# Mutating a minibinder against a Nitrosarchaeum response regulator

The target is a response regulator transcription factor from Nitrosarchaeum sp.

Target sequence: MKILVIDDNKSINDMVCSYLNSEGHDVIGVNNGRSGLQMIKQKKFDLIILDLAMPDFSGNDIIDDLSQHELMKDNKIIVLTASEISVSEEDAIIKKGVKLLLRKPINPDELIMHVSSLNTKYAD

Starting binder sequence: MTPAEKRAEVKRLRKQYFMTGMQMGTRAEKGILTERERRAFERRLDRLAKAINKLVRELERDAAQ

The two are predicted to dock like this:
């Protein structure tokens, strides 16, 4: 799969990209929200792994922009975040079209399971 | 170790490397990573990276024969 990882924590971003690459995926990482949104609009990705807590342009800002422009249906998004998220906040991002929310720290086998489940052509 | 056993060990070590780095990075994002903890995580990551690199170099030598 072609995967975009958007996370301002460079060490986490590099680690996620490196691990998914070692599992046979084609992975690009970006370290800020504005670059992430630009990449989503310029290229096609099979999956986007998105952190919420980023300075200046958050993961929620990306989701809101994509939702406002009706681009959520064209983009498979998993949120991977360390942030405390209320039930109402989680419901809001799911209703906007995010496929699922995962919390850091995540087990590598769990990450691969979810990534693989979203690669199924007819499950979406 | 056979080449197949070395490849399996590399995969196991990469999972440990990922989990260790994910734990360190997550604690840092939450603002609960002490300097002592960071150094301990970095030492473990360094040991894991060296073990991975050793096995990868051995696999490269095995493939050249």
């Amino acid at each position: 799969m072609k995967i975009l990882v958007i996370d301002d924590n460079k060490s986490i971003n590099d680690m996620v990209c490196s691990y998914l690459n070692s599992e046979g995926h084609d992975v690009i990482g970006v370290n800020n929200g504005r670059s992430g949104l630009q990449m989503i609009k310029q290229k096609k990705f099979d999956l986007i792994i998105l952190d919420l807590a980023m300075p200046d342009f958050s993961g929620n800002d990306i989701i809101d922009d994509l939702s406002q422009h009706e681009l959520m249906k064209d983009n498979k998004i998993i949120v991977l975040t360390a942030s405390e998220i209320s039930v109402s906040e989680e419901d809001a991002i799911i209703k906007k079209g995010v496929k699922l929310l995962l919390r850091k720290p995540i087990n590598p086998d769990e990450l691969i399971m979810h990534v693989s489940s979203l690669n199924t052509k007819y499950a979406d | 170790m056979t080449p197949a056993e070395k490849r399996a060990e590399v995969k196991r070590l990469r999972k440990q490397y990922f989990m260790t780095g994910m734990q360190m990075g997550t604690r840092a994002e939450k603002g609960i990573l002490t300097e002592r903890e960071r150094r301990a995580f970095e030492r473990r990551l360094d040991r894991l990276a060296k073990a991975i690199n050793k096995l990868v170099r051995e696999l490269e030598r095995d493939a050249a024969q």

Every structure and binding outcome described here is a computational prediction, not a measurement.

## Mutant 1: Phe18→Ile

Phe18→Ile, when placed in the starting binder, shifts predicted binding sharply for the worse. Phe18, on the binder's first helix, lies against a hydrophobic patch formed by target Met15, Val16, Tyr19, Ile106, Pro108 and Leu111. The mutant cannot be placed reliably on the target, which suggests that a shorter, β-branched side chain is a poor substitute for the flat ring. The starting binder remains the template, the best design so far, on which the next mutation is made.

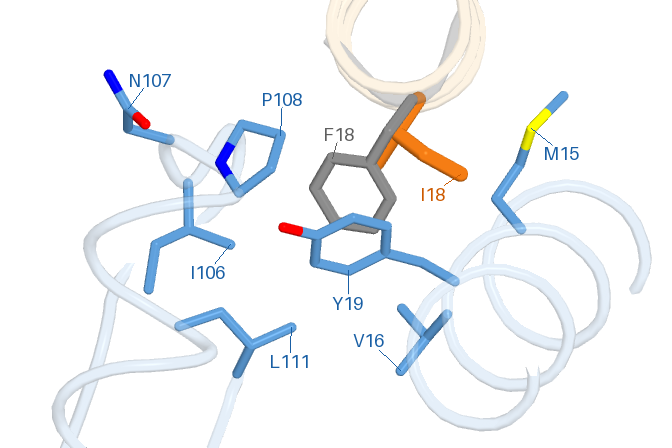
Phe18→Ile, with the old side chain in gray, the new one in orange, and target residues including Met15, Tyr19 and Pro108 in blue. In every panel, a dashed line is a polar contact in that particular model; only those that persist from model to model count as bonds in the text.

## Mutant 2: Met19→Trp

Once Met19→Trp is made, the modelled interaction with the target is strengthened. Methionine at this first-helix position rests against target Pro105, Ile106 and Pro108. Tryptophan keeps those partners and also reaches target Asn107. Aromatic rings pack well against proline, and the broad indole probably covers this stretch more fully. Trp19 is carried forward in the template.

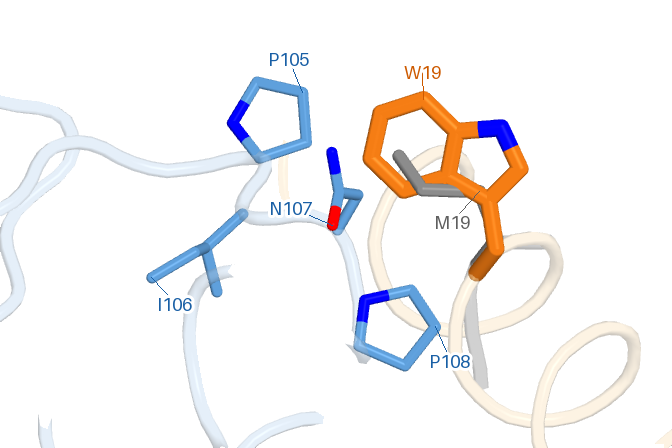
Met19→Trp beside target Pro105, Ile106, Asn107 and Pro108.

## Mutant 3: Lys11→Arg

With Lys11→Arg in place, predicted binding stays about level. Binder Lys11, earlier in the same helix, only grazes target Glu23, and arginine does likewise. Exchanging one positive side chain for another at so marginal a contact seems to matter little. The template keeps Lys11.

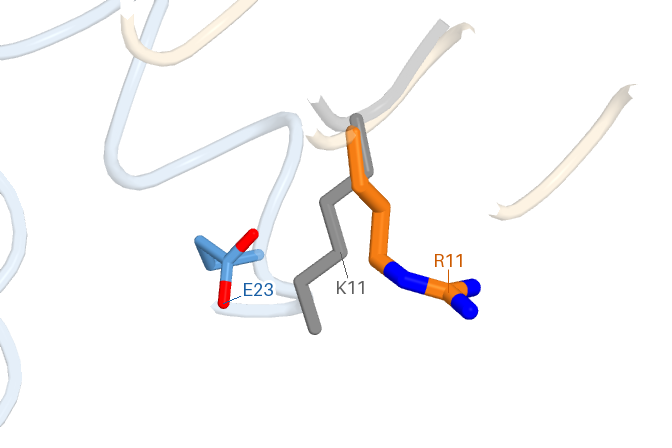
Lys11→Arg shown with target Glu23.

## Mutant 4: Lys15→Glu

Lys15→Glu, when placed in the template, shifts computed binding unfavorably. Binder Lys15 lies along target Tyr19 and Pro108 and forms a salt bridge with target Asp109. Glutamate retains the packing but brings a negative charge close to the aspartate. Turning attraction into repulsion is the likely cost, and Lys15 stays.

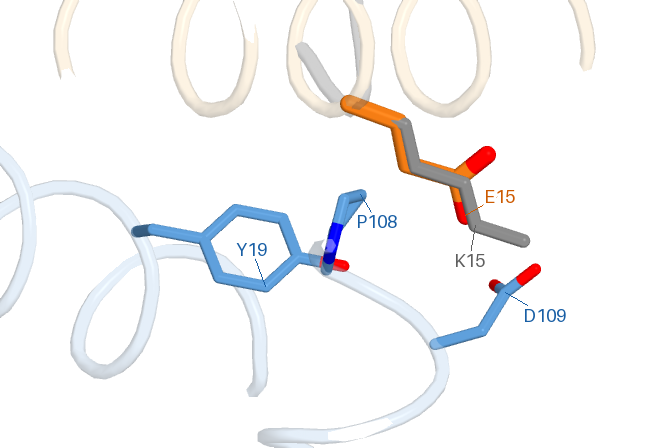
Lys15→Glu near target Tyr19, Pro108 and Asp109.

## Mutant 5: Lys30→Gln

Once Lys30→Gln is made, the predicted interaction is much as in the template. Lys30, toward the end of the binder's first helix, leans on target Ala82, whereas glutamine hardly reaches it. Elsewhere, binder Lys15 gains packing against target Asp109. The contact with the alanine appears to contribute little, and the mutation is not kept.

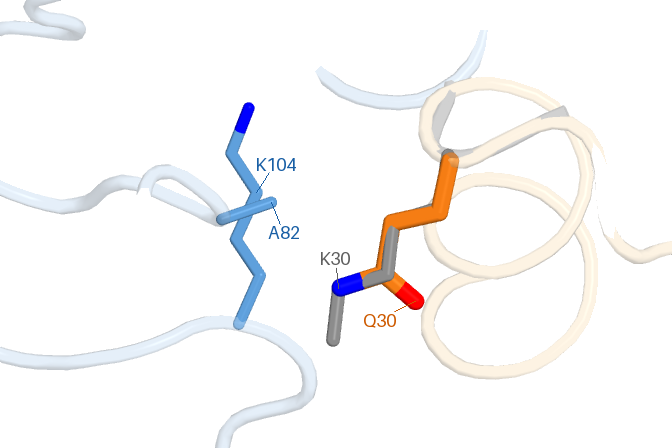
Lys30→Gln with target Ala82 and Lys104.

## Mutant 6: Phe18→Asn

With Phe18→Asn in place, predicted binding falls steeply. The template's ring spans the target patch that includes Met15, Val16 and Leu111, but the mutant has no dependable bound arrangement from which to read contacts. A small polar amide would be expected to cover this greasy surface poorly and to pay a penalty for leaving water. Phe18 is retained.

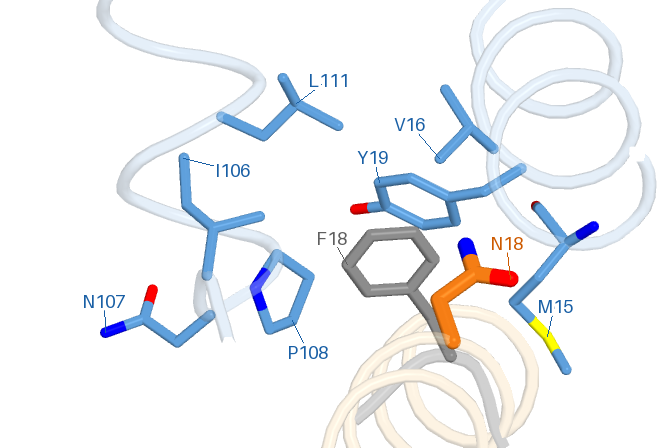
Phe18→Asn, laid onto the template's pose, with target residues including Met15, Val16, Tyr19 and Leu111.

## Mutant 7: Lys15→Tyr

Placing Lys15→Tyr in the template moves modelled binding in an unfavorable direction. Tyrosine sits against target Pro108 and Asp109, giving up lysine's salt bridge to the latter and its contact with target Tyr19. Binder Met22 picks up target Ile106, but the mutant still comes out behind. As with glutamate, the loss of positive charge is a plausible cause, and the template is unchanged.

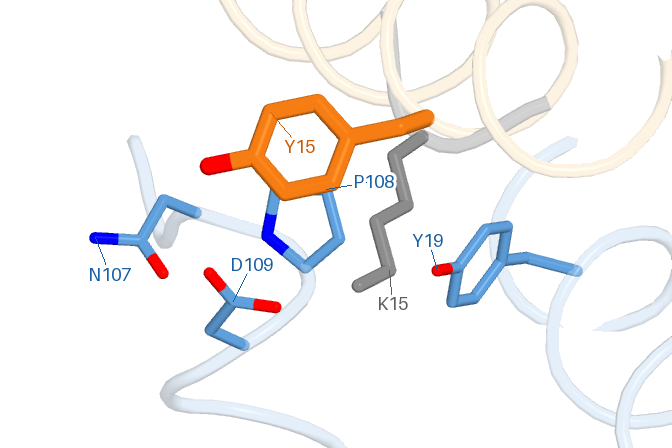
Lys15→Tyr among target Tyr19, Asn107, Pro108 and Asp109.

## Mutant 8: Phe18→Leu

Once Phe18→Leu is made, the computed interaction is undermined. Leucine still meets target Met15, Val16, Tyr19 and Pro108 but no longer reaches Ile106 or Leu111, while binder Lys15 adds packing against target Asp109. The setback is milder than with isoleucine or asparagine. Leucine seems to offer suitable chemistry without filling the whole site, and the template keeps phenylalanine.

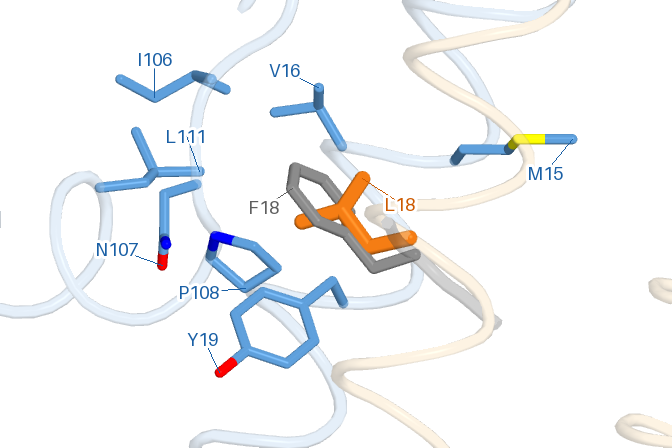
Phe18→Leu with target residues including Val16, Tyr19, Ile106 and Leu111.

## Mutant 9: Arg14→Glu

With Arg14→Glu in place, binding is predicted to fall. Binder Arg14 rests against target Ser22, whereas the shorter glutamate only brushes that residue and target Tyr19. Binder Lys15 again gains packing against target Asp109. Lost reach may explain the decline, although the charge is reversed too, and this mutant cannot separate the two effects. Arg14 stays.

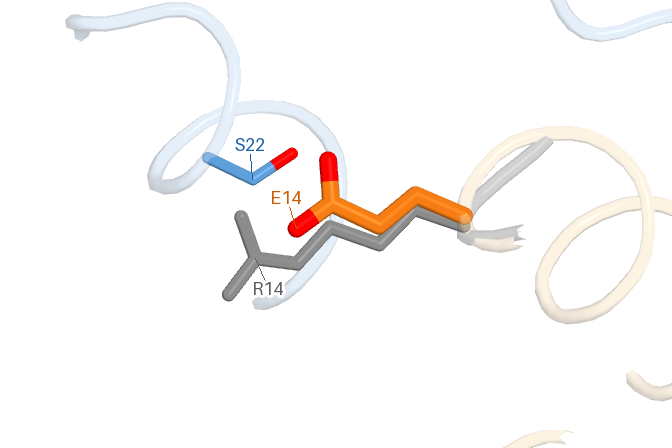
Arg14→Glu next to target Ser22.

## Mutant 10: Met22→Phe

Met22→Phe, when placed in the template, causes a large unfavorable shift in predicted binding. Binder Met22, a helical turn beyond Phe18, fits against target Ile12, Lys104 and Pro105. Phenylalanine keeps these and adds target Leu80 and Ile106. However, binder Phe18 loses its own contact with Ile106, and the backbone of binder Gly25 loses a hydrogen bond to target Asn9. The rigid ring may wedge in at its neighbors' expense, where flexible methionine can adapt. The mutation is dropped.

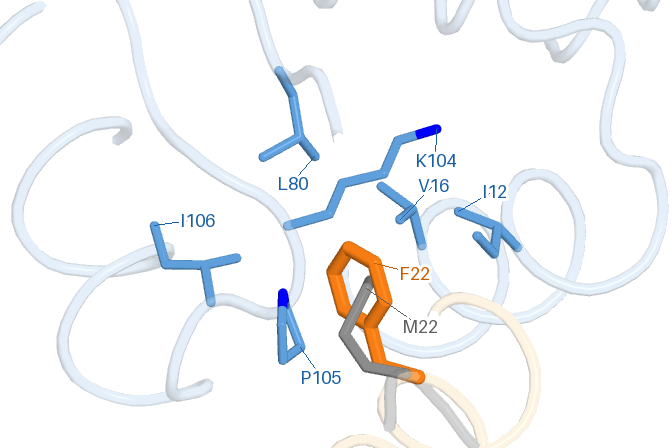
Met22→Phe with target residues including Ile12, Leu80, Lys104 and Ile106.

## Mutant 11: Phe18→Trp

Once Phe18→Trp is made, the modelled interaction is severely weakened. Tryptophan touches most of the same target patch, but trades packing against target Ile106 for a hydrogen bond to its backbone. Binder Trp19 loses target Pro108, while binder Met22 gains target Met15. The indole is probably too bulky to settle here without disturbing nearby packing, despite the new hydrogen bond. Phe18 remains in the template.

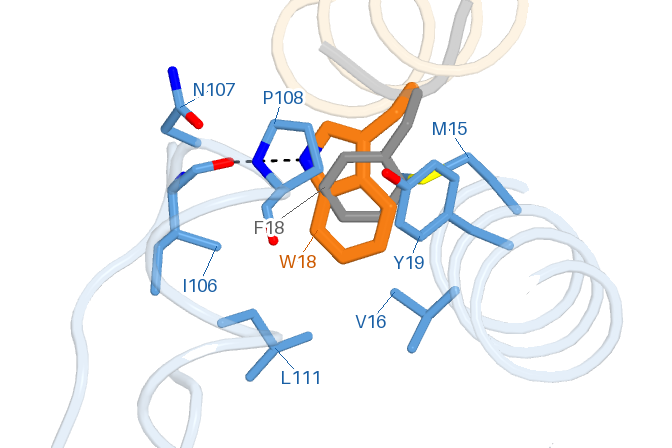
Phe18→Trp with target residues including Met15, Tyr19, Ile106 and Pro108.

## Mutant 12: Met22→Tyr

With Met22→Tyr in place, computed binding drops sharply. Methionine nestles among target Ile12, Lys104 and Pro105, but the tyrosine mutant yields no trustworthy complex, so its contacts are unknown. Taken with the phenylalanine result, this suggests that the site accommodates a rigid aromatic ring poorly. Met22 is kept.

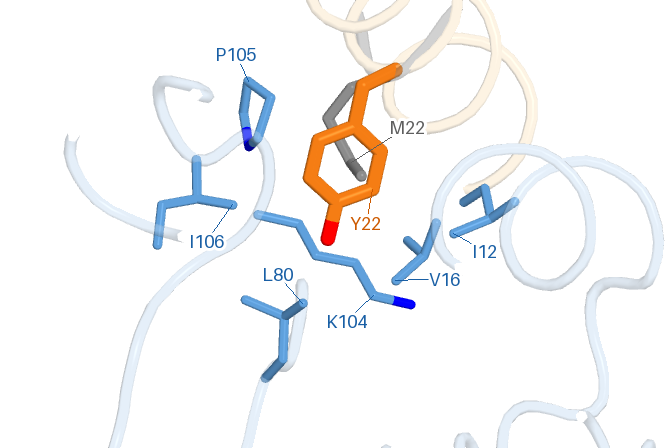
Met22→Tyr with target residues including Ile12, Val16, Lys104 and Pro105.

## Mutant 13: Gly25→Tyr

Gly25→Tyr, when placed in the template, shifts predicted binding favorably. Binder Gly25 offers only a backbone hydrogen bond to target Asn9. Tyrosine gives that up and lies across target Ser11, Ile12 and Met15, while binder Met22 exchanges its contact with target Lys104 for one with Val16. The gain plausibly comes from covering a largely nonpolar helix surface that glycine cannot reach. Replacing glycine may also steady the binder's own helix. Tyr25 joins Trp19 in the template.

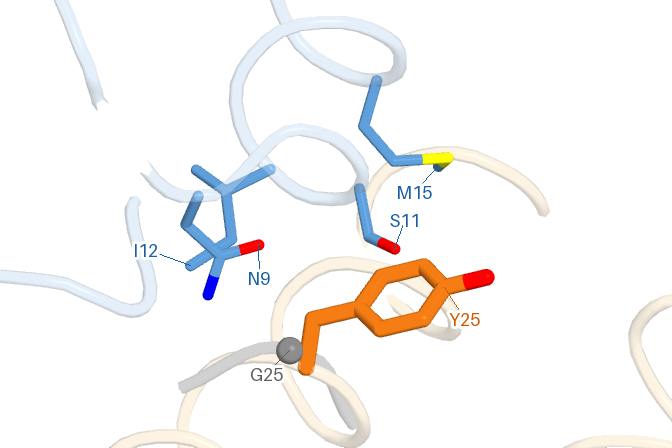
Gly25→Tyr beside target Asn9, Ser11, Ile12 and Met15.

## Mutant 14: Lys15→Arg

Once Lys15→Arg is made, the expected interaction is essentially preserved. Like lysine, arginine lies against target Tyr19 and Pro108 and forms the salt bridge with Asp109. Binder Glu29 also gains packing against target Asn9. Alongside the glutamate and tyrosine mutants, this supports positive charge as the useful feature at binder position 15. With no clear gain, the template keeps lysine.

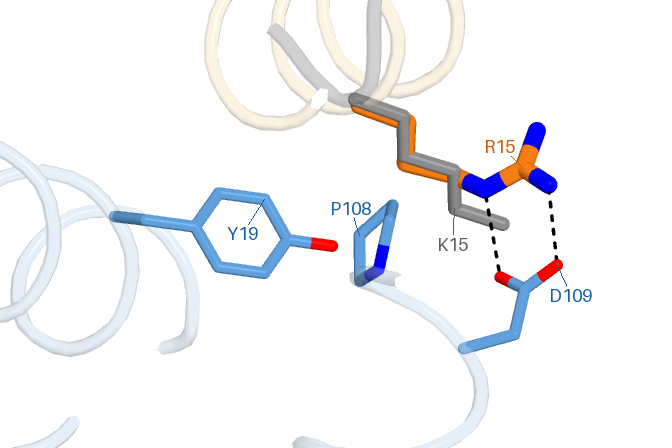
Lys15→Arg near target Tyr19, Pro108 and Asp109.

## Mutant 15: Tyr25→Phe

With Tyr25→Phe in place, modelled binding holds roughly steady. Phenylalanine covers target Ser11, Ile12 and Met15 just as tyrosine does, and binder Glu29 picks up packing against target Asn9. The hydroxyl appears dispensable, which points to the ring as the working part. Tyr25 stays in the template.

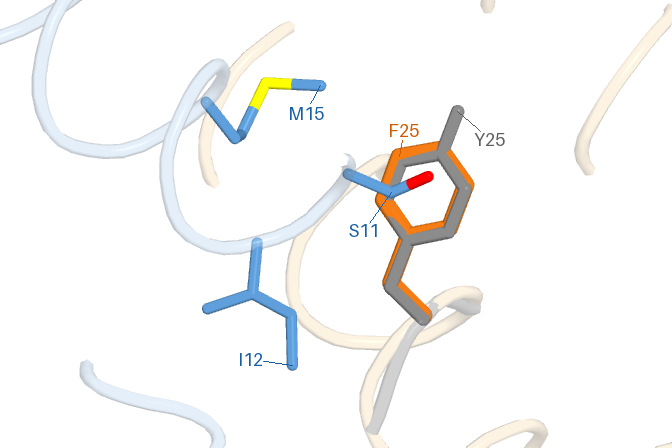
Tyr25→Phe against target Ser11, Ile12 and Met15.

## Mutant 16: Met22→Phe

Met22→Phe, now placed in the template carrying Tyr25, shifts predicted binding far in the unfavorable direction. Methionine here touches target Ile12, Val16 and Pro105. Phenylalanine loses Val16 and adds target Leu80, Lys104 and Ile106. Binder Phe18 again loses target Ile106, and binder Lys15 moves its packing from target Tyr19 to Asp109. The recurring loss at Phe18 suggests that the two rings compete for space, and the mutation is discarded.

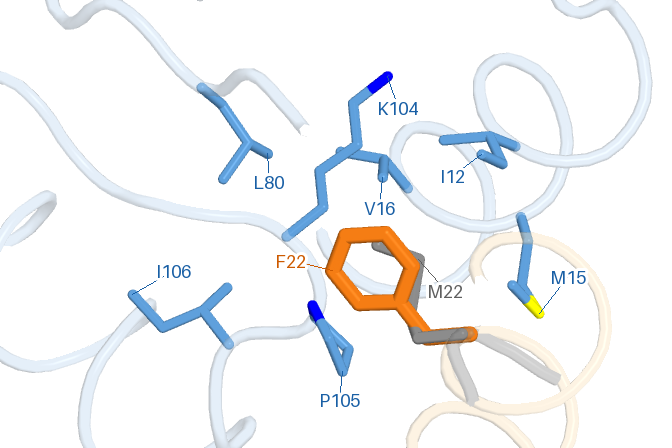
Met22→Phe with target residues including Ile12, Met15, Val16, Leu80 and Ile106.

## The final design: Met19→Trp + Gly25→Tyr

The best design carries Met19→Trp + Gly25→Tyr. It is predicted to bind far better than the starting binder, and its interface is modelled with confidence.

Final binder sequence: MTPAEKRAEVKRLRKQYFWTGMQMYTRAEKGILTERERRAFERRLDRLAKAINKLVRELERDAAQ

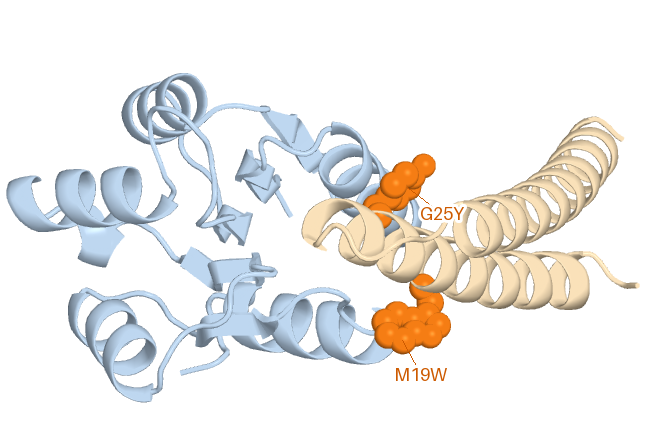
The whole final complex, with the target in pale blue, the binder in pale orange, and the side chains from Met19→Trp + Gly25→Tyr as orange spheres.

## What this target wants from a binder

The predictions favor a helix whose hydrophobic face is closely fitted to the target. Binder Phe18 appears to be the anchor, sitting between the target helix bearing Met15, Val16 and Tyr19 and the segment from Ile106 to Leu111. Binder position 22 does best with flexible methionine among the residues tried. Added aromatic surface is favored at binder position 19, where tryptophan covers target Pro105 to Pro108, and at position 25, where tyrosine or phenylalanine covers target Ser11, Ile12 and Met15.

Beside this core, the models favor lysine or arginine at binder position 15, paired with target Asp109, and arginine over glutamate at position 14. The mutations tried at binder positions 11 and 30 make little difference.

The predictions argue against smaller, polar or bulkier replacements for binder Phe18, aromatic rings at position 22, glutamate at position 14, and loss of the positive charge at position 15. Extra contacts alone are no guide to predicted binding, since a larger side chain can touch more of the target while pulling its neighbors off their partners.